# Fitting an antibody to gas vesicle protein F

A phenylalanine, with an aspartate close by on either side, sits in a loop of gas vesicle protein F (GvpF) from Haloferax mediterranei. This protein is the target, and the binder is an antibody Fv.

Target sequence: MSDNLYTYGVIEQEDIELEIDGVAGAERVYTVDYRTLSAVVSDIDTTDPERTDEDVQVHNTVLQHVLEYDGGRTVVPMSFGMAFKNGRTLKGVMRGARRALRSALNDIEGTVELGVKIITSSEGGVSHDAIRADIGDRLSELSINETENDLFSDRLVVNKSYLVARDRRDDFDAAIDTIEEEYGDELTVQYTGPWAPYNFVDIHIGADQQRGR

Starting design: VH: EVQLVESGGGLVKPGGSLRLSCAASGFTFSSYAMSWVRQTPEKRLEWVATISSGGSYTYFPDSVQGRFTISRDNAKNSLYLQMNSLRAEDTAVYYCARQTYYDFWSGYRAFDIWGQGTTVTVSS VL: DIVMTQTPLSLSVTPGQPASISCKSSQRLYHNYGENYLNWYLQKPGQSPQLLIYYVSKRFSGVPDRFSGSGSGTDFTLKISRVEAEDVGVYYCMQGIHRPYTFGGGTKVEIK

This is the structural model for those sequences.
Amino acid sequence: MSDNLYTYGVIEQEDIELEIDGVAGAERVYTVDYRTLSAVVSDIDTTDPERTDEDVQVHNTVLQHVLEYDGGRTVVPMSFGMAFKNGRTLKGVMRGARRALRSALNDIEGTVELGVKIITSSEGGVSHDAIRADIGDRLSELSINETENDLFSDRLVVNKSYLVARDRRDDFDAAIDTIEEEYGDELTVQYTGPWAPYNFVDIHIGADQQRGR
Amino acid sequence: EVQLVESGGGLVKPGGSLRLSCAASGFTFSSYAMSWVRQTPEKRLEWVATISSGGSYTYFPDSVQGRFTISRDNAKNSLYLQMNSLRAEDTAVYYCARQTYYDFWSGYRAFDIWGQGTTVTVSS
Amino acid sequence: DIVMTQTPLSLSVTPGQPASISCKSSQRLYHNYGENYLNWYLQKPGQSPQLLIYYVSKRFSGVPDRFSGSGSGTDFTLKISRVEAEDVGVYYCMQGIHRPYTFGGGTKVEIK
């Protein structure tokens, strides 16, 4: 029997126990406390889990569930593969990163990340610049912050992540619906989330802290 | 067969200008974002510029921003790099590179086809 | 800028032996909950770079199955299960998530 813990993310201290699928066939997700913080974890038989597409998806699904479970909470997401040989090792890593984790939780408090990708019809008559300006203005007004990803295709007029307060999320959803109605078949929208705000936290818990395996 | 052929390299004095060309064949050029990547004499690889498939969006690192311009002519299957205010540190082999076919939804990105390179030397 | 640090700087390998190359990024390479734009290239002597591995672990078309990639977050590895003479060259990792896109310094693989 191993004491290894696979870590999904960090939250404000809270007792959570969920009987849901976890990485590497785990059937339970729960919390390990360190002072005012809790790590969201599963039991795992190794400190070097294999990265598969299936387990990457499981990792993300767990984070999404914790983000929204029981009224929702602020979640600082961890990289896939962060596994520790026991609770003591995990708490040691949390201790070393405590200030950074606290700062990240404060920076993203009460928020989610929403992803938006929009492509145009090649036959549309409306200028791409006008479409970007219109949509950009409407969505930026409803967000706290945004990041822009590269536009590799001229048909790709929006490729952004938005940091959105939970109490503005319905307004953001409605804006997306209105954009789809107004533009009709001239646009195709991919709207994703909610996610833990990956693109809005600057946390590095590197391999050095993971060496405890 | 898929091919990228660079041309326009040569010797130029600091402060000078040079224009590189890349001729594409064997694929639908207008469907791909294109990049320039350079290899220094120390064998370091450095990304230099990217242009979107239709040419509307361009991206540069700070080291060349404002000095280099990337453009394309999809009717001629050609990619260009205009280099102005050249410096000694711009000395490199310049490669034209195709970004992998971009799936808007999956985010798959890499440089899957490279040309043979053209040498630019910036020296007094 | 994201710094990509490769180790070792060079390898000398007996044919048929395994080889392993490490690439470490100065910050995590996430995109959309774990999608990574971490690539591996091989530049054979006198040639331009060629794509070997994309998305951390996916082999590009025509790449032999003796090449495998792994890793996540900041730590990535390219393995060659049995090195052959045609595998000689310089191997580079690359991140394509955060501008400027950056390459590792290279690892030279030789046959001894």

All structures and binding outcomes here come from prediction, not measurement. Binder residues are marked VH or VL and numbered sequentially along each chain.

## CDR-H3 and the surrounding loops

Q: The starting design has no reliably modelled position on GvpF. What happens with VL N39Y in CDR-L1 and VL I97T in CDR-L3?

A: Predicted stability is about the same. The mutant cannot be placed reliably either, and both substitutions are dropped.

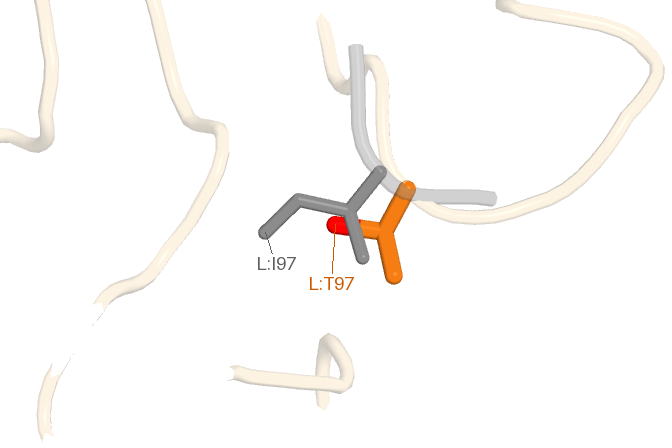
VL I97T has no target residue near enough to draw; close-ups show old side chains in gray, new ones in orange and target residues in blue. Each close-up shows one of several predicted models, with close polar atoms joined by dashes; a bond that most other predictions lack is treated as absent in the text.

Q: What does VH R109I do, exchanging a positive charge in CDR-H3 for a branched hydrocarbon?

A: The predicted complex is just as poor, and its geometry remains uncertain. The arginine stays.

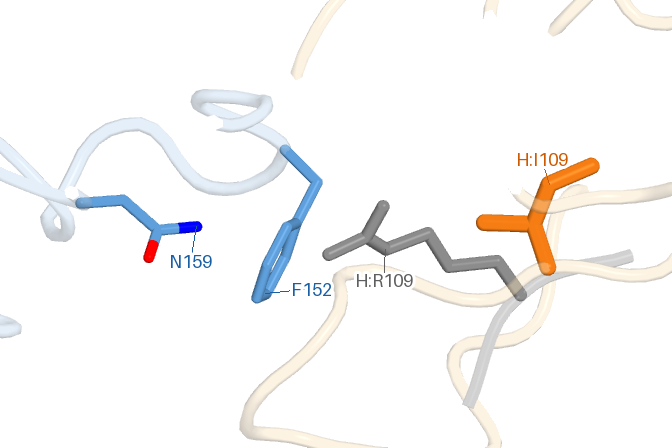
VH R109I is shown with target F152 and N159.

Q: Neither glycine has dependable contacts, so what follows from VH G107D in CDR-H3 and VL G34N in CDR-L1?

A: The pair is predicted to stabilize the complex greatly, giving the best design so far. VH D107 rests against the loop phenylalanine, target F152, while VL N34 finds no lasting partner. Replacing glycine may restrict a loop to shapes that fit, though neither substitution is tested alone.

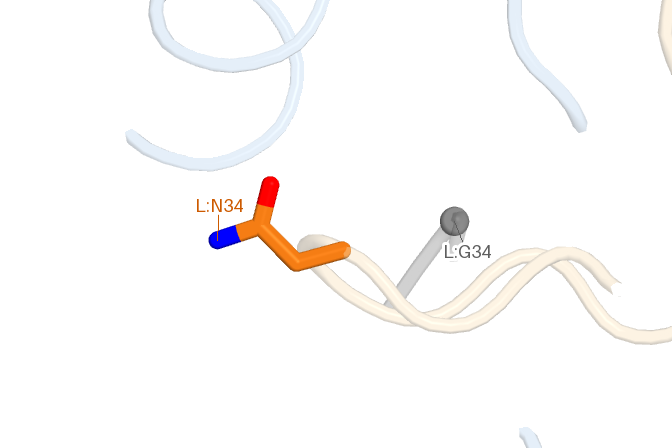
VL G34N is shown with the two binders superimposed and no target residue nearby.

Q: VH S52 in CDR-H2 touches target F152 and hydrogen-bonds to target D154, and VH R109 also meets that phenylalanine. In CDR-L1, VL Q27 grazes target H204, while VL H31 has no regular partner. How does a mutant with VH S52N, VH R109T, VL Q27L and VL H31L fare?

A: These substitutions are predicted to destabilize the complex severely, and all are discarded. The binder loses its well-defined placement. Disturbing the fit around target F152 and D154 is a plausible cause, but the VL changes could contribute.

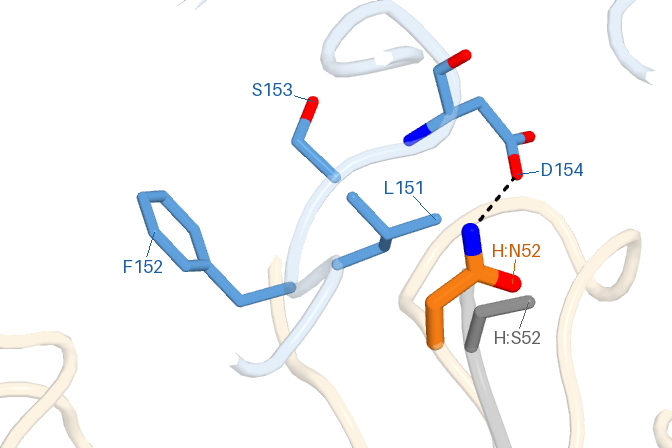
VH S52N is shown with target L151, F152, S153 and D154.

Q: Consider VH S31K in CDR-H1, VH Q99H and VH Y101T in CDR-H3, VL N34G and VL I97T. Of the old residues, only VH Q99 consistently touches the target, at F152. What is their joint effect?

A: They are predicted to stabilize the complex slightly, and all carry forward. VH H99 keeps the contact, perhaps with a better ring-to-ring fit, and VL G34 brushes target R51, V56 and N60. No single substitution earns the credit, but the asparagine at VL 34 appears dispensable here.

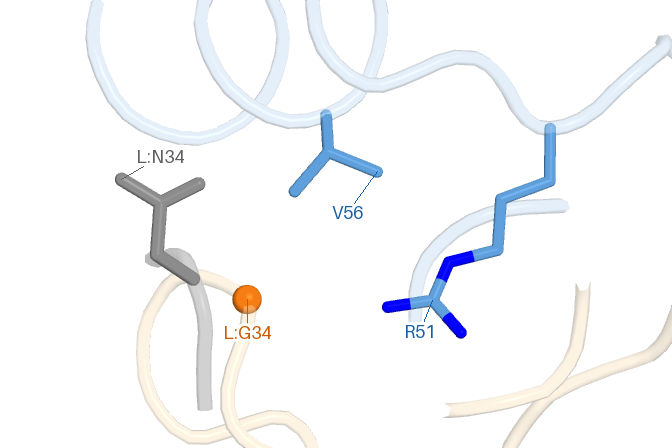
VL N34G is shown with target R51 and V56.

## CDR-L1 and CDR-H3 along the target's strands and loops

Q: VL N32 in CDR-L1 skims target S161 and N199, while VH Y108 and VH I113 in CDR-H3 lack persistent contacts. What comes of VH Y108H, VH I113V and VL N32Q?

A: Modelled stability hardly moves, so the mutant is set aside. VH H108 reaches target F152, and VL Q32 lightly meets target K117, T192 and W195. VH Y57 gains a hydrogen bond to target R132, but VH D107 leaves target F152, so gains and losses may cancel.

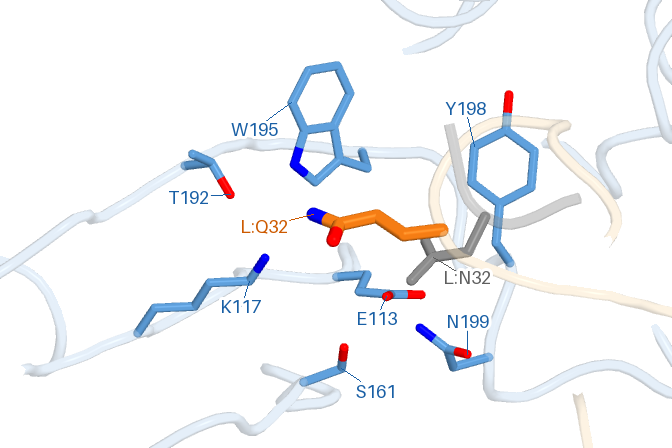
VL N32Q is shown with target residues including K117, S161, T192, W195 and N199.

Q: VL Y30 in CDR-L1 lies against target Y198 and hydrogen-bonds to the backbone of target Y198 and V201. What does VL Y30H do?

A: It is predicted to leave the complex about as stable, and is not kept. The histidine instead touches and hydrogen-bonds to target N199, while VL Y33 loses contact with target W195. A smaller polar ring seems to offer a comparable fit.

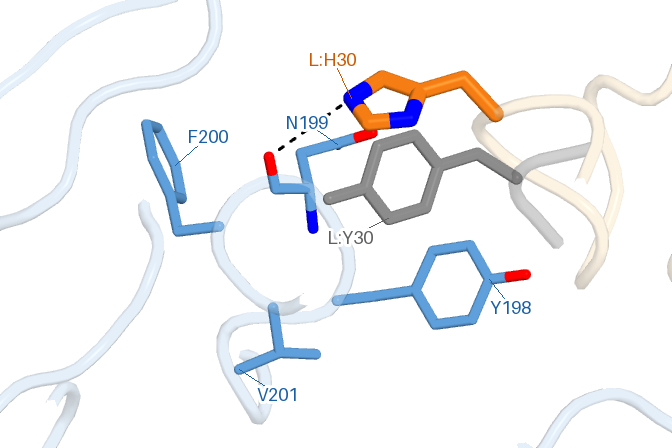
VL Y30H is shown with target Y198, N199, F200 and V201.

Q: What if that tyrosine is enlarged through VL Y30W, alongside VH R98K at a CDR-H3 position with no regular target contact?

A: Again the prediction is essentially unchanged, and neither is retained. The tryptophan spreads across target H59, S79, F80 and Y198 but lacks the tyrosine's backbone hydrogen bonds. Broader packing may simply compensate for them.

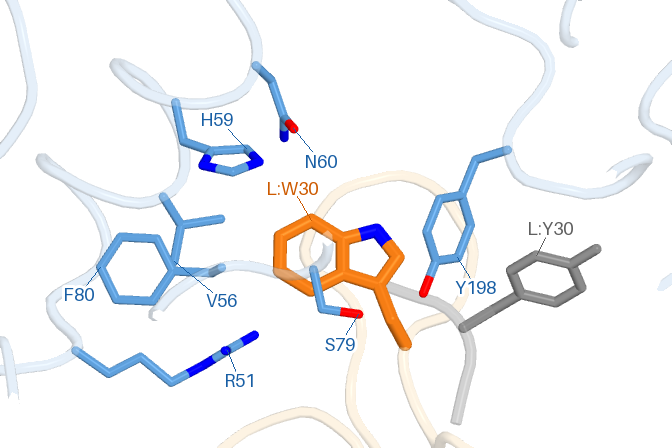
VL Y30W is shown with target residues including H59, S79, F80 and Y198.

Q: VH T101 and VH Y108 have no steady partners, and VL N32 still skims target S161 and N199. How do VH T101Y, VH Y108H and VL N32Q behave together?

A: This combination is predicted to stabilize the complex and becomes the best design so far. VH H108 sits against target F152, while VL Q32 brushes target K117, N149, N159, S161 and N199. Hydrogen bonds appear from VH Y57 to target R132 and from VH D107 to target N159. VH Y101 makes no lasting target contact, so any contribution is probably indirect, perhaps through loop shape.

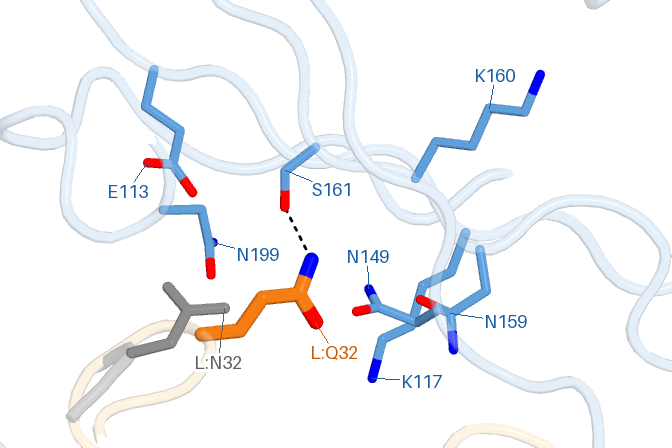
VL N32Q is shown with target residues including K117, N149, N159, S161 and N199.

Q: VH I113 does not engage the target. What does shortening it through VH I113V do alone?

A: Computed stability stays level, and isoleucine remains. Valine finds no partner either. This mutant differs from the earlier one carrying valine only by VH Y101, which suggests that the tyrosine helps in this setting.

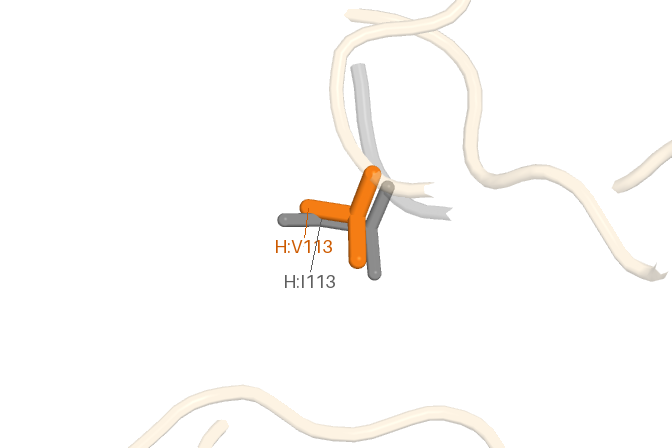
VH I113V is shown with no target residue in drawing range.

## The VL surface and the tip of CDR-H3

Q: VL Q32 makes only glancing contacts, the VL G34 backbone hydrogen-bonds to target R51, and VL F60 in CDR-L2 has no consistent partner. What results from VL Q32N, VL G34N and VL F60A?

A: The set is predicted neither to stabilize nor to destabilize the complex appreciably, and is dropped. VL N32 hydrogen-bonds to target S161 and N199. VL N34 adds bonds to target H59, N60, Y198 and the F80 backbone. The cost of burying polar groups may offset these, as may bonds lost from VH Y57 and VL R28.

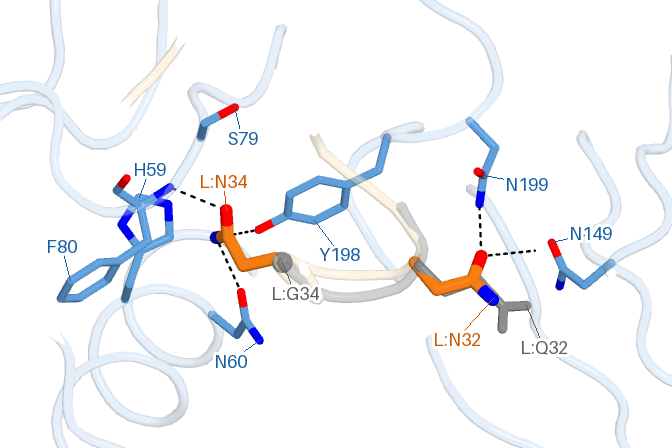
VL G34N and VL Q32N are shown with target H59, N60, S79, F80, N149, Y198 and N199.

Q: VH S106 in CDR-H3 has no lasting hold on the target. What does VH S106K change?

A: Predicted stability is much the same, so serine stays. The lysine only grazes target K117, a like charge unlikely to attract it. Elsewhere, new packing around target F152 to D154 may balance lost hydrogen bonds.

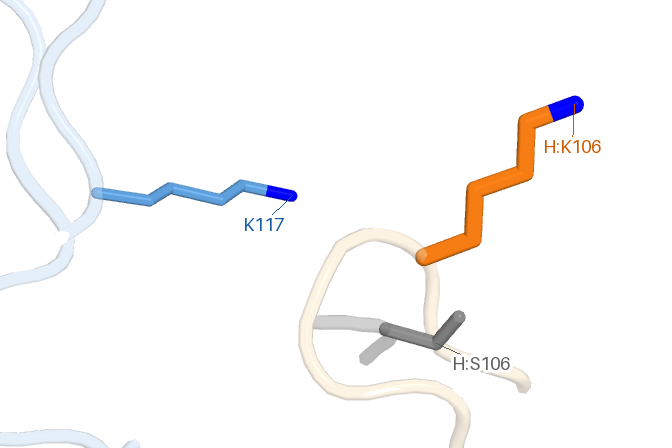
VH S106K is shown with target K117.

Q: Starting again from the loosely engaged VL Q32 and unpartnered VL F60, what do VL Q32N and VL F60A do with VL G34 left in place?

A: They make little difference to the modelled complex's stability and are not adopted. VL N32 just reaches target N149 and N199, and VL A60 has no partner. Either amide appears acceptable at VL 32.

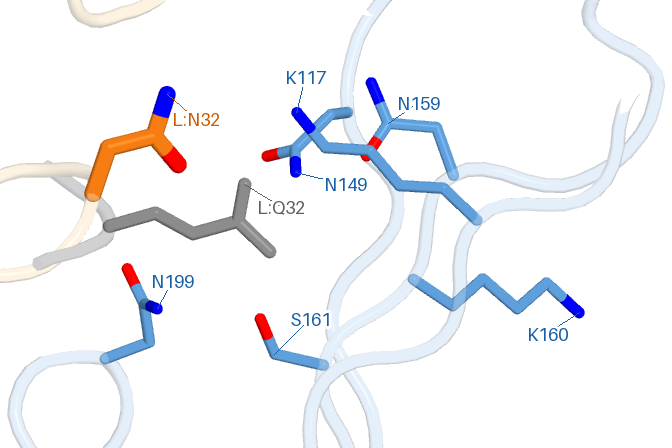
VL Q32N is shown with target K117, N149, N159, K160, S161 and N199.

Q: VL G34 bonds to target R51 through its backbone, while VH T100 in CDR-H3 and VL Y55 in CDR-L2 lack regular contacts. What about VH T100I, VL G34N and VL Y55W?

A: The complex is expected to be about as stable as before, so none carries forward. VL N34 again hydrogen-bonds to target H59, N60 and the F80 backbone, and the other new residues remain unengaged. The contacts do not clearly explain why this brings no gain.

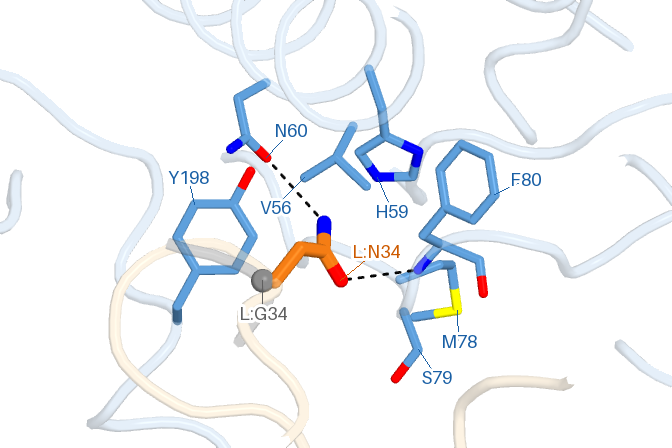
VL G34N is shown with target residues including H59, N60, S79 and F80.

## The whole interface

The best design overall carries VH S31K, Q99H, G107D and Y108H, with VL N32Q and I97T. Together they are predicted to stabilize the complex greatly relative to the start, with moderate confidence in the modelled interface.

Final design: VH: EVQLVESGGGLVKPGGSLRLSCAASGFTFSKYAMSWVRQTPEKRLEWVATISSGGSYTYFPDSVQGRFTISRDNAKNSLYLQMNSLRAEDTAVYYCARHTYYDFWSDHRAFDIWGQGTTVTVSS VL: DIVMTQTPLSLSVTPGQPASISCKSSQRLYHQYGENYLNWYLQKPGQSPQLLIYYVSKRFSGVPDRFSGSGSGTDFTLKISRVEAEDVGVYYCMQGTHRPYTFGGGTKVEIK

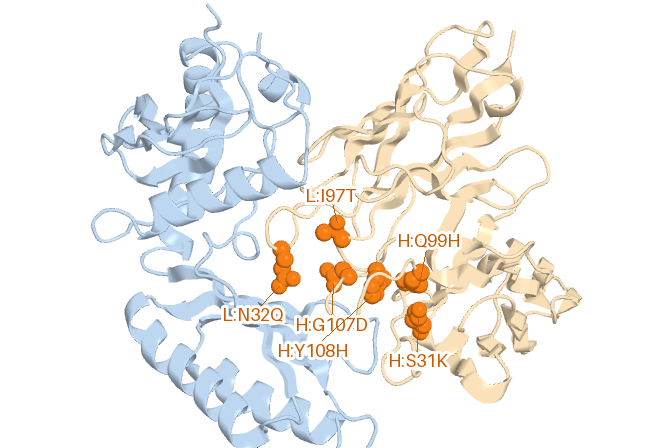
The final complex is shown with the target in pale blue, the binder in pale orange and side chains that differ from the start as orange spheres.

The predictions favor enclosing target F152 with small residues (VH A33, T50 and S52) and larger, flat groups (VH H99, H108 and R109). Beside it, serines and glycines from VH S52 to S56 hydrogen-bond to target D154, while positive VL R99 pairs with target D150. Aromatic VH W105 covers the target's strands around K117 and I119, and polar VH D107 bonds to target N159.

On the other chain, the models favor aromatic VL Y30 and Y33 against target Y198 and W195, and positive VL K58 opposite target D53. VL 30 tolerates other rings, and extra hydrogen bonds from VL 32 or 34 bring no predicted advantage in the combinations tried. The change to avoid is altering VH S52 and R109 along with VL Q27 and H31, the only combination predicted to destabilize the complex.